# Mutating a minibinder against a Shewanella isomerase

The starting design is a 63-residue, two-helix minibinder against 5-carboxymethyl-2-hydroxymuconate isomerase from Shewanella.

Target sequence: MPHFIVDCSEEILVSHSVETILKYLHQVANNTKLFDESDIKVRINPFKTFLVGNKKQPFIHVFAHIMEGRTDEEKTNLSTLMVKRLSMMFPVVEYISMNIVDFNKTGYVNLVLLHAEAEQKKVITTPVGEKPETVKEGTAAVEATQVEPASTSQGSTKGTA

Starting design: LRELRRQFREAARAYRALKIESHRLRKSEAGLSKAETRGYARRLDAMMDQLMDLERRIVAASQ

In silico complex, binder last:
Amino acid sequence: MPHFIVDCSEEILVSHSVETILKYLHQVANNTKLFDESDIKVRINPFKTFLVGNKKQPFIHVFAHIMEGRTDEEKTNLSTLMVKRLSMMFPVVEYISMNIVDFNKTGYVNLVLLHAEAEQKKVITTPVGEKPETVKEGTAAVEATQVEPASTSQGSTKGTA
Amino acid sequence: LRELRRQFREAARAYRALKIESHRLRKSEAGLSKAETRGYARRLDAMMDQLMDLERRIVAASQ
Repeated sequence: MPHFIVDCSEEILVSHSVETILKYLHQVANNTKLFDESDIKVRINPFKTFLVGNKKQPFIHVFAHIMEGRTDEEKTNLSTLMVKRLSMMFPVVEYISMNIVDFNKTGYVNLVLLHAEAEQKKVITTPVGEKPETVKEGTAAVEATQVEPASTSQGSTKGTA
Repeated sequence: LRELRRQFREAARAYRALKIESHRLRKSEAGLSKAETRGYARRLDAMMDQLMDLERRIVAASQ
């Protein structure tokens, strides 16, 4: 699930294509063996307008978001390798940095987790032998959506565009 | 391994030299056209591919 998001001054893209930059950041992340390769996500946001130290100086910053559970040493190794790779590719850029933020497992959801949960519910709700009425979603009227359609819900929402 | 390291050093010098030259030309009075800029970027991308392939082989040979 790791995300590597590059914010940069757009001028760095004159010396390397976006594809090459992302390819070799992906390679750094993959070579650490901290992640399943298929889960690694890299992307880049070039900025036309920016200041560094109150001057228009080139910069590169990588925001990394990874699932909790890696050690401080593993994280420091990852960020060190990324910054070294970028400094090699962009030797004239003085401001290169990276931070790493953990996602809590609590509150994180993706489709793999949803599919695993749905599969587990199928096993639980498939009774052997006896069939209580299956949980029918339609037998109870959906009372929460019985709504109070106050007449004010009508869109007198003449928003100014 | 020694030959791979020699090839890496040579490729790295060429890569750095091209970066310096392309940067100098972009900042010169004449500058670079869009086509010239793309041409330098393609050459730098190819040199980076070469360097990373050599680095990978050096790491493998060092294990």

The binder's first helix reaches target V14, H16, M88, M89 and P91. Its second lies along the target stretch from V14 to Y24 and meets R85, M88 and M89. All structures and changes in binding here come from computation, with no measurement to confirm them.

Each round mutates the working design, the top-ranked sequence at that point. Mutations always refer to the binder.

## Round 1

Q: T37 rests against target V14, while M48 sits among target H16, T20, Y24, M88 and M89. What do T37I and M48R do together?

A: They are predicted to impair binding severely, and both are dropped. The variant finds no reliable placement. Burying arginine's charge in a largely nonpolar pocket is a plausible cause, though T37I may contribute.

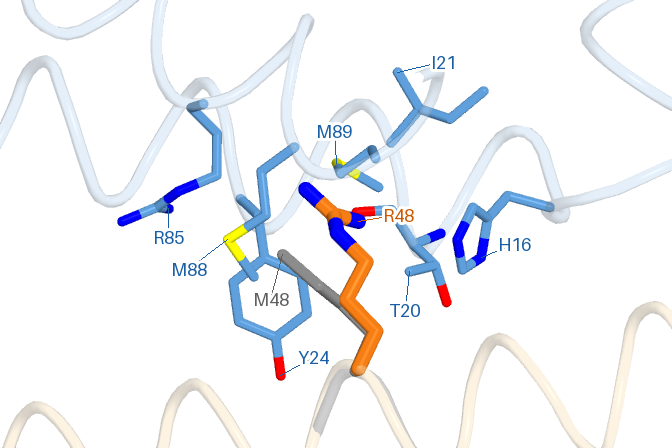
M48R near target H16, T20, Y24, M88 and M89, with the old side chain gray, the new one orange and target residues blue. Dashes in these pictures mark polar contacts in a single prediction; the discussion ignores those that don't recur across predictions.

## Round 2

Q: R26 touches target V14, and D45 hydrogen-bonds to target H16, S17 and T20. How does R26Y with D45T fare?

A: It ranks far worse and is set aside. Y26 still touches target V14, but T45 bonds only to H16, and binder D49 loses its polar links. Threonine probably cannot sustain the carboxylate's network.

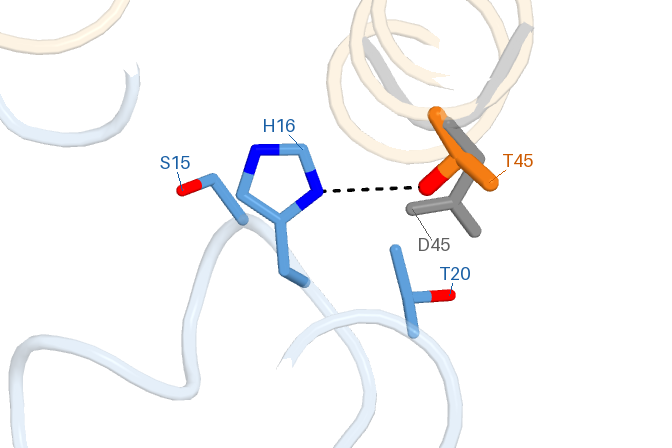
D45T beside target S15, H16 and T20.

## Round 3

Q: Y15 hydrogen-bonds to target H16 and leans on M88; binder M48 contacts the same residues. What follows from Y15M and M48Y?

A: Predicted affinity decreases sharply, so neither stays. No dependable complex emerges. Methionine lacks Y15's hydroxyl, and a ring at 48 may crowd the pocket, but these effects cannot be separated.

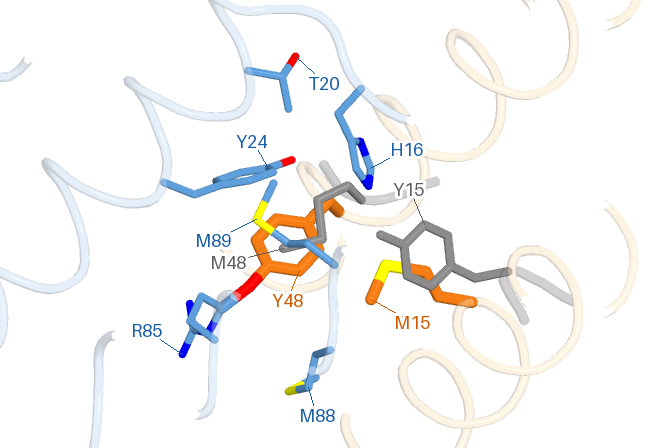
M48Y and Y15M around target H16, Y24, M88 and M89.

## Round 4

Q: A41, in the second helix, only grazes target V14 and S15. What is the effect of A41G?

A: The variant ranks far worse, and alanine remains. Glycine grazes the same residues, while binder M52 loses touch with target R85. The contacts hardly explain so large a drop; glycine's flexibility may weaken the helix.

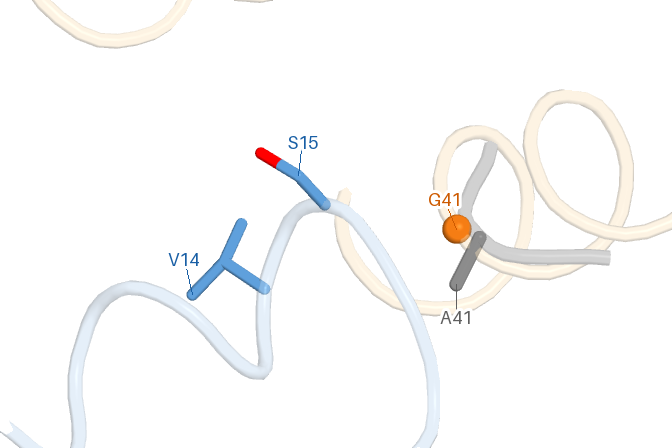
A41G next to target V14 and S15.

## Round 5

Q: D45 bonds to target H16, S17 and T20, including the S17 backbone. How does D45S compare?

A: It is predicted to impair binding greatly and is discarded. The binder's position becomes uncertain. With only one residue changed, this suggests that a short, neutral hydroxyl cannot replace a carboxylate accepting several hydrogen bonds.

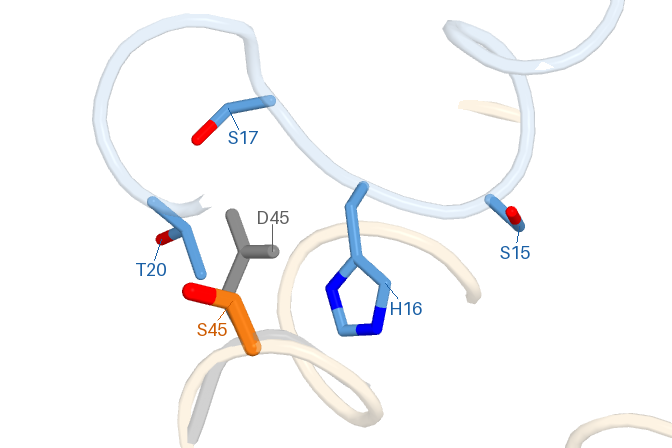
D45S with target H16, S17 and T20.

## Round 6

Q: T37 and L44 lie against target V14 and S15, respectively. What happens with T37M and L44Y?

A: Predicted affinity decreases steeply, and the working design stands. Both new residues keep their partners, but binder D49 stops resting on target Y24 and binder M52 leaves M88. The added bulk may tilt the second helix.

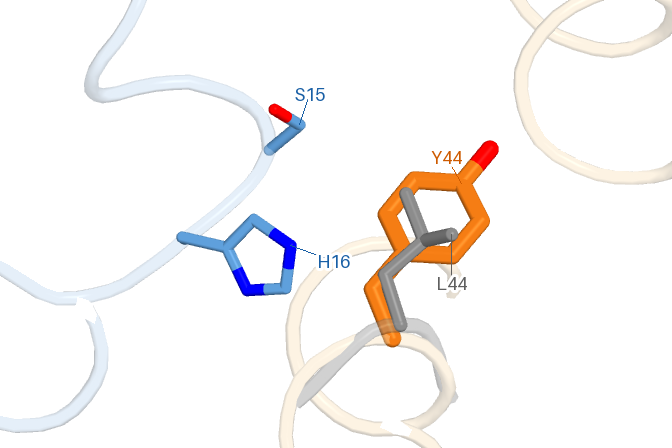
L44Y near target S15 and H16.

## Round 7

Q: D49 forms a salt bridge with target K23 and a hydrogen bond with Y24. M52 touches target Y24, R85 and M88. Where do D49E and M52W rank?

A: Far worse, so neither is kept. E49 makes no lasting contact, while W52 lies against target K23, Y24 and Q27 and hydrogen-bonds to Q27. These new contacts apparently fail to offset those surrendered.

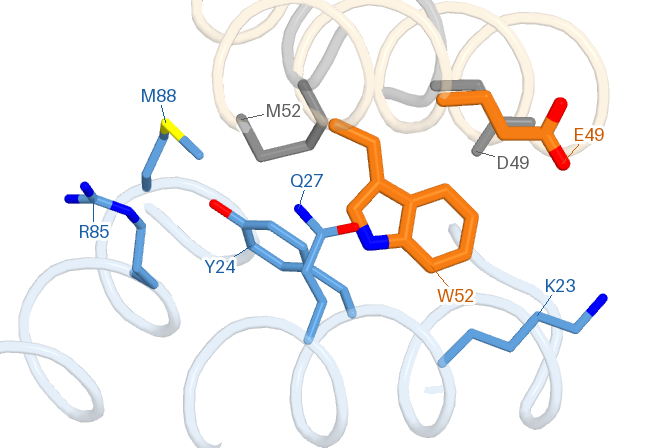
M52W and D49E among target K23, Y24, Q27, R85 and M88.

## Round 8

Q: M52 reaches target Y24, R85 and M88, and nearby E55 pairs with target R85. What comes of M52L and E55S?

A: The pair is predicted to impair binding heavily and is rejected. No binding position can be assigned with confidence. Losing the salt bridge may matter, as may exchanging flexible methionine for branched leucine.

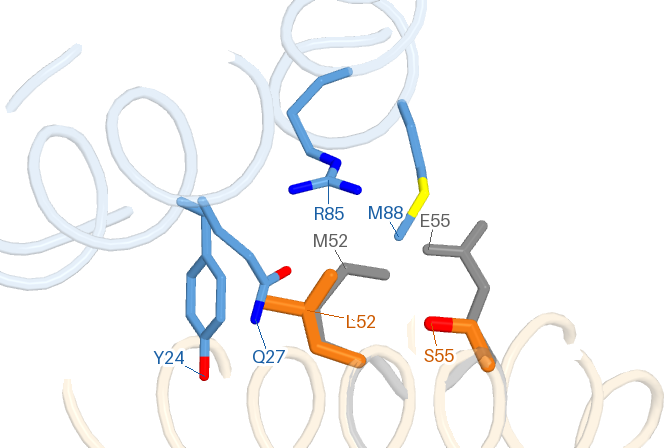
M52L and E55S facing target Y24, R85 and M88.

## Round 9

Q: H23, in the first helix, has no consistent partner, whereas D49 bonds to target K23 and Y24. How do H23Y and D49Y affect binding?

A: Predicted affinity increases, and both enter the working design. Y23 reaches target V92, and Y49 lies against target T20 and K23. Binder Y15 gains a hydrogen bond to the target M89 backbone, while binder M52 shifts toward Q27. Broader nonpolar contact probably outweighs the lost salt bridge, though neither tyrosine can be credited alone.

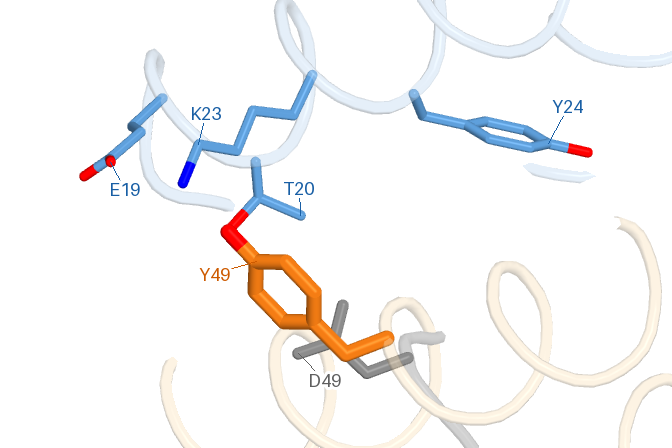
D49Y alongside target T20, K23 and Y24.

## Round 10

Q: E55 now hydrogen-bonds to target Y24 as well as pairing with R85. What does E55D do?

A: It ranks about the same, and E55 stays. Aspartate preserves both interactions and also rests against target Y24. The carboxylate seems to matter more than the side chain's length.

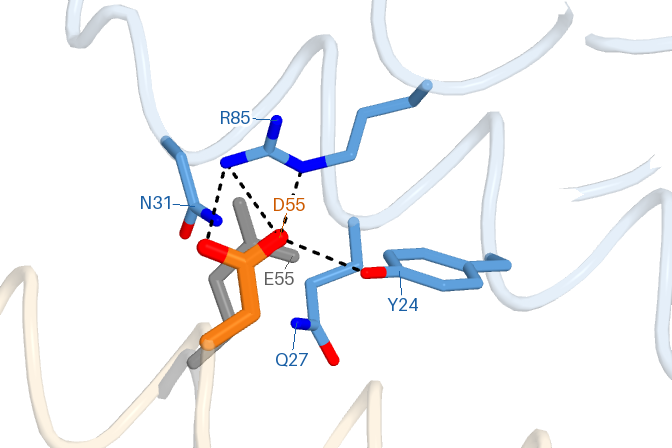
E55D near target Y24 and R85.

## Round 11

Q: R26 touches target V14, and M52 now lies along target K23, Y24 and Q27. What is the result of R26Q with M52F?

A: The combination ranks far worse and is abandoned. It has no convincing placement on the target. A rigid ring may fit poorly where methionine can bend, but losing arginine could also be responsible.

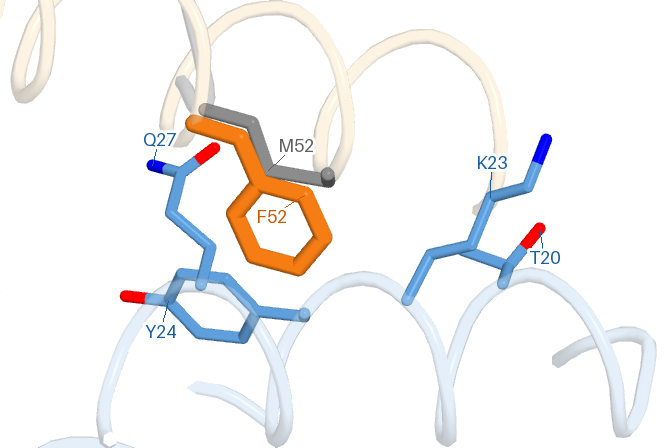
M52F beside target K23, Y24 and Q27.

## Round 12

Q: Y49 covers target T20 and K23, while E55 bonds to target Y24 and R85. How do Y49K and E55I perform?

A: Predicted affinity decreases markedly, and both are discarded. The model cannot settle on a complex. Lysine may repel target K23, and isoleucine cannot form the salt bridge with R85.

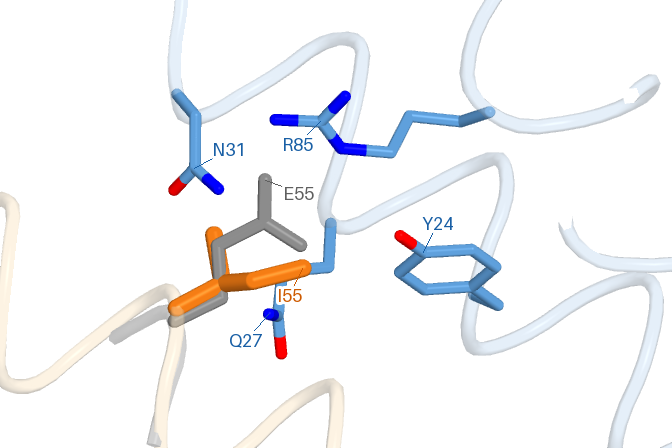
E55I with target Y24, Q27 and R85.

## Round 13

Q: I20, in the first helix, makes no regular contact, and M48 touches target T20, Y24 and M89. What do I20L and M48I bring?

A: They are predicted to improve binding and are carried forward. L20 meets target P91, I48 adds H16 to methionine's contacts, and binder L51 regains target M88. Compact isoleucine may suit this pocket better than arginine or tyrosine, although I20L could account for the gain.

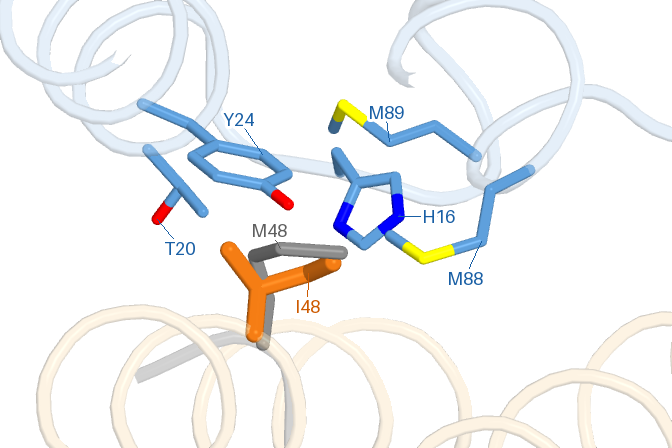
M48I amid target H16, T20, Y24 and M89.

## Round 14

Q: E55 still links to target Y24 and R85. What happens with E55Y alone?

A: It ranks far worse, so glutamate is retained. The binder cannot be placed reliably. Tyrosine's bulk may interfere, but a need for negative charge would also fit the serine, isoleucine and aspartate variants.

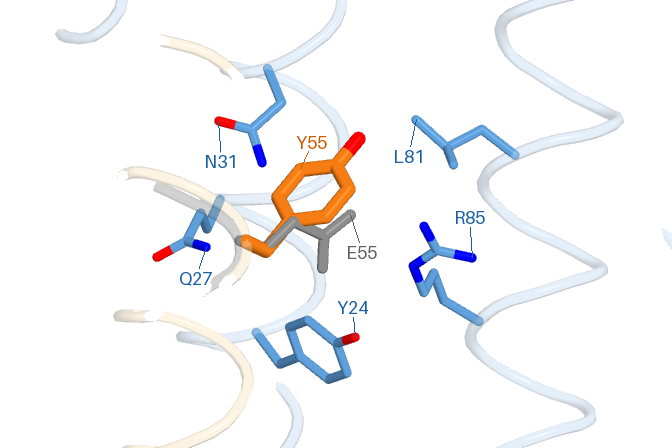
E55Y near target Y24, L81 and R85.

## Round 15

Q: K19 hydrogen-bonds to target S15 and the M89 backbone, and touches P91. How does K19Y change things?

A: Predicted affinity increases, and Y19 joins the working design. Its ring spans target S15, F90, P91 and V92, although binder L20 loses P91. This mostly nonpolar loop surface seems to reward broad coverage over lysine's hydrogen bonds.

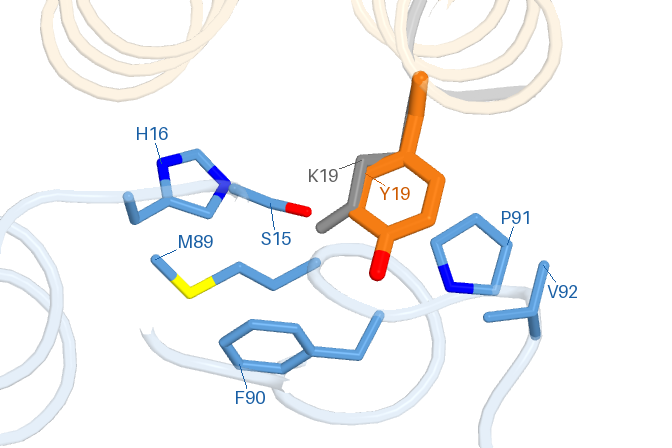
K19Y against target S15, F90, P91 and V92.

## Round 16

Q: Y19 spreads across target S15, F90, P91 and V92, and L51 touches target M88. What follows from Y19V and L51Y?

A: The variant ranks worse and is not adopted. V19 reaches only target P91, while Y51 keeps M88 and adds Y24. Binder R26 loses a salt bridge to target E11. Reduced loop coverage is a likely cost, though L51Y may share responsibility.

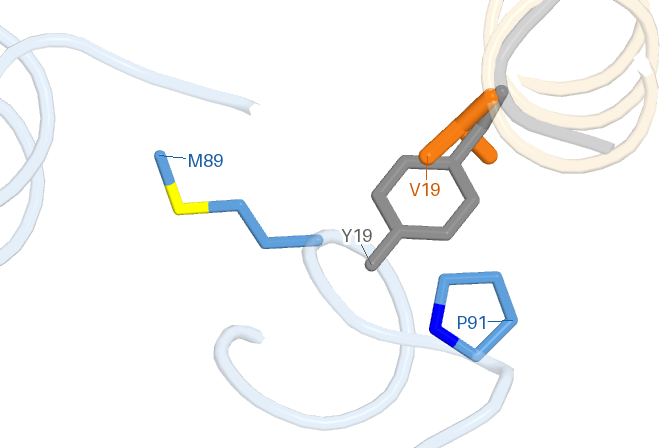
Y19V beside target M89 and P91.

## Round 17

Q: D45 holds its hydrogen bonds to target H16, S17 and T20, and terminal Q63 just brushes target K33. How do D45W and Q63E fare?

A: They are predicted to impair binding, leaving the working design unchanged. W45 rests on target H16 and T20 and bonds to the S15 backbone, while E63 finds no stable partner. Like threonine and serine, tryptophan probably cannot replace aspartate's network.

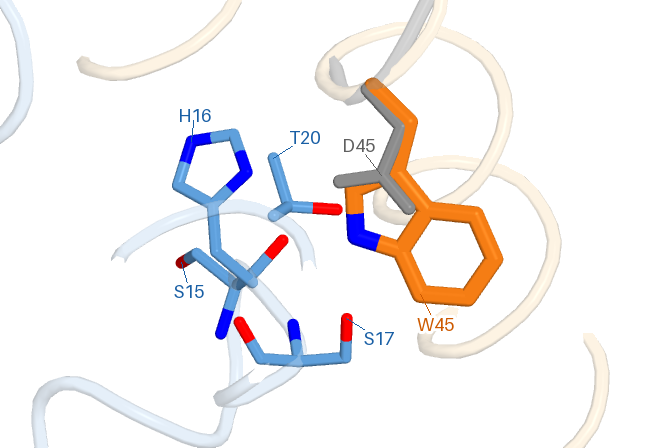
D45W with target S15, H16, S17 and T20.

## The final design

The best design comes from round 15 and carries K19Y, I20L, H23Y, M48I and D49Y. It ranks far better than the start, and its interface is predicted with confidence.

Final design: LRELRRQFREAARAYRALYLESYRLRKSEAGLSKAETRGYARRLDAMIYQLMDLERRIVAASQ

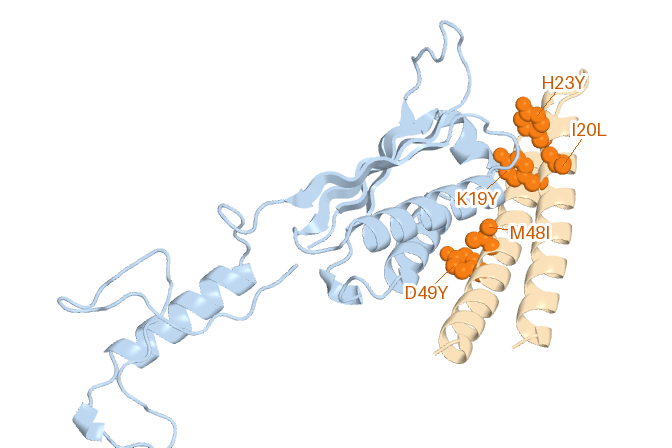
The whole final complex, with the target pale blue, the binder pale orange and side chains that differ from the start as orange spheres.

## What this target wants

The predictions favor carboxylates at two binder positions: aspartate at 45 for target H16, S17 and T20, and glutamate or aspartate at 55 for target R85. Between them, they favor moderately sized nonpolar residues, with I48 against target H16, T20, Y24 and M89, L51 against M88, and M52 along K23, Y24 and Q27.

Tyrosines cover the surrounding surface. The clearest evidence is for Y19, over target F90, P91 and V92. Y23 and Y49 are supported as a pair, and Y15 bonds to target H16 and the M89 backbone. At the edge, binder R26 and K27 pair with target E11.

The predictions argue against glycine at 41 and against removing either carboxylate. Less certainly, because these mutations came in pairs, they disfavor arginine or tyrosine at 48, replacing M52, extra bulk at 37 and 44, valine at 19, and lysine at 49 opposite target K23.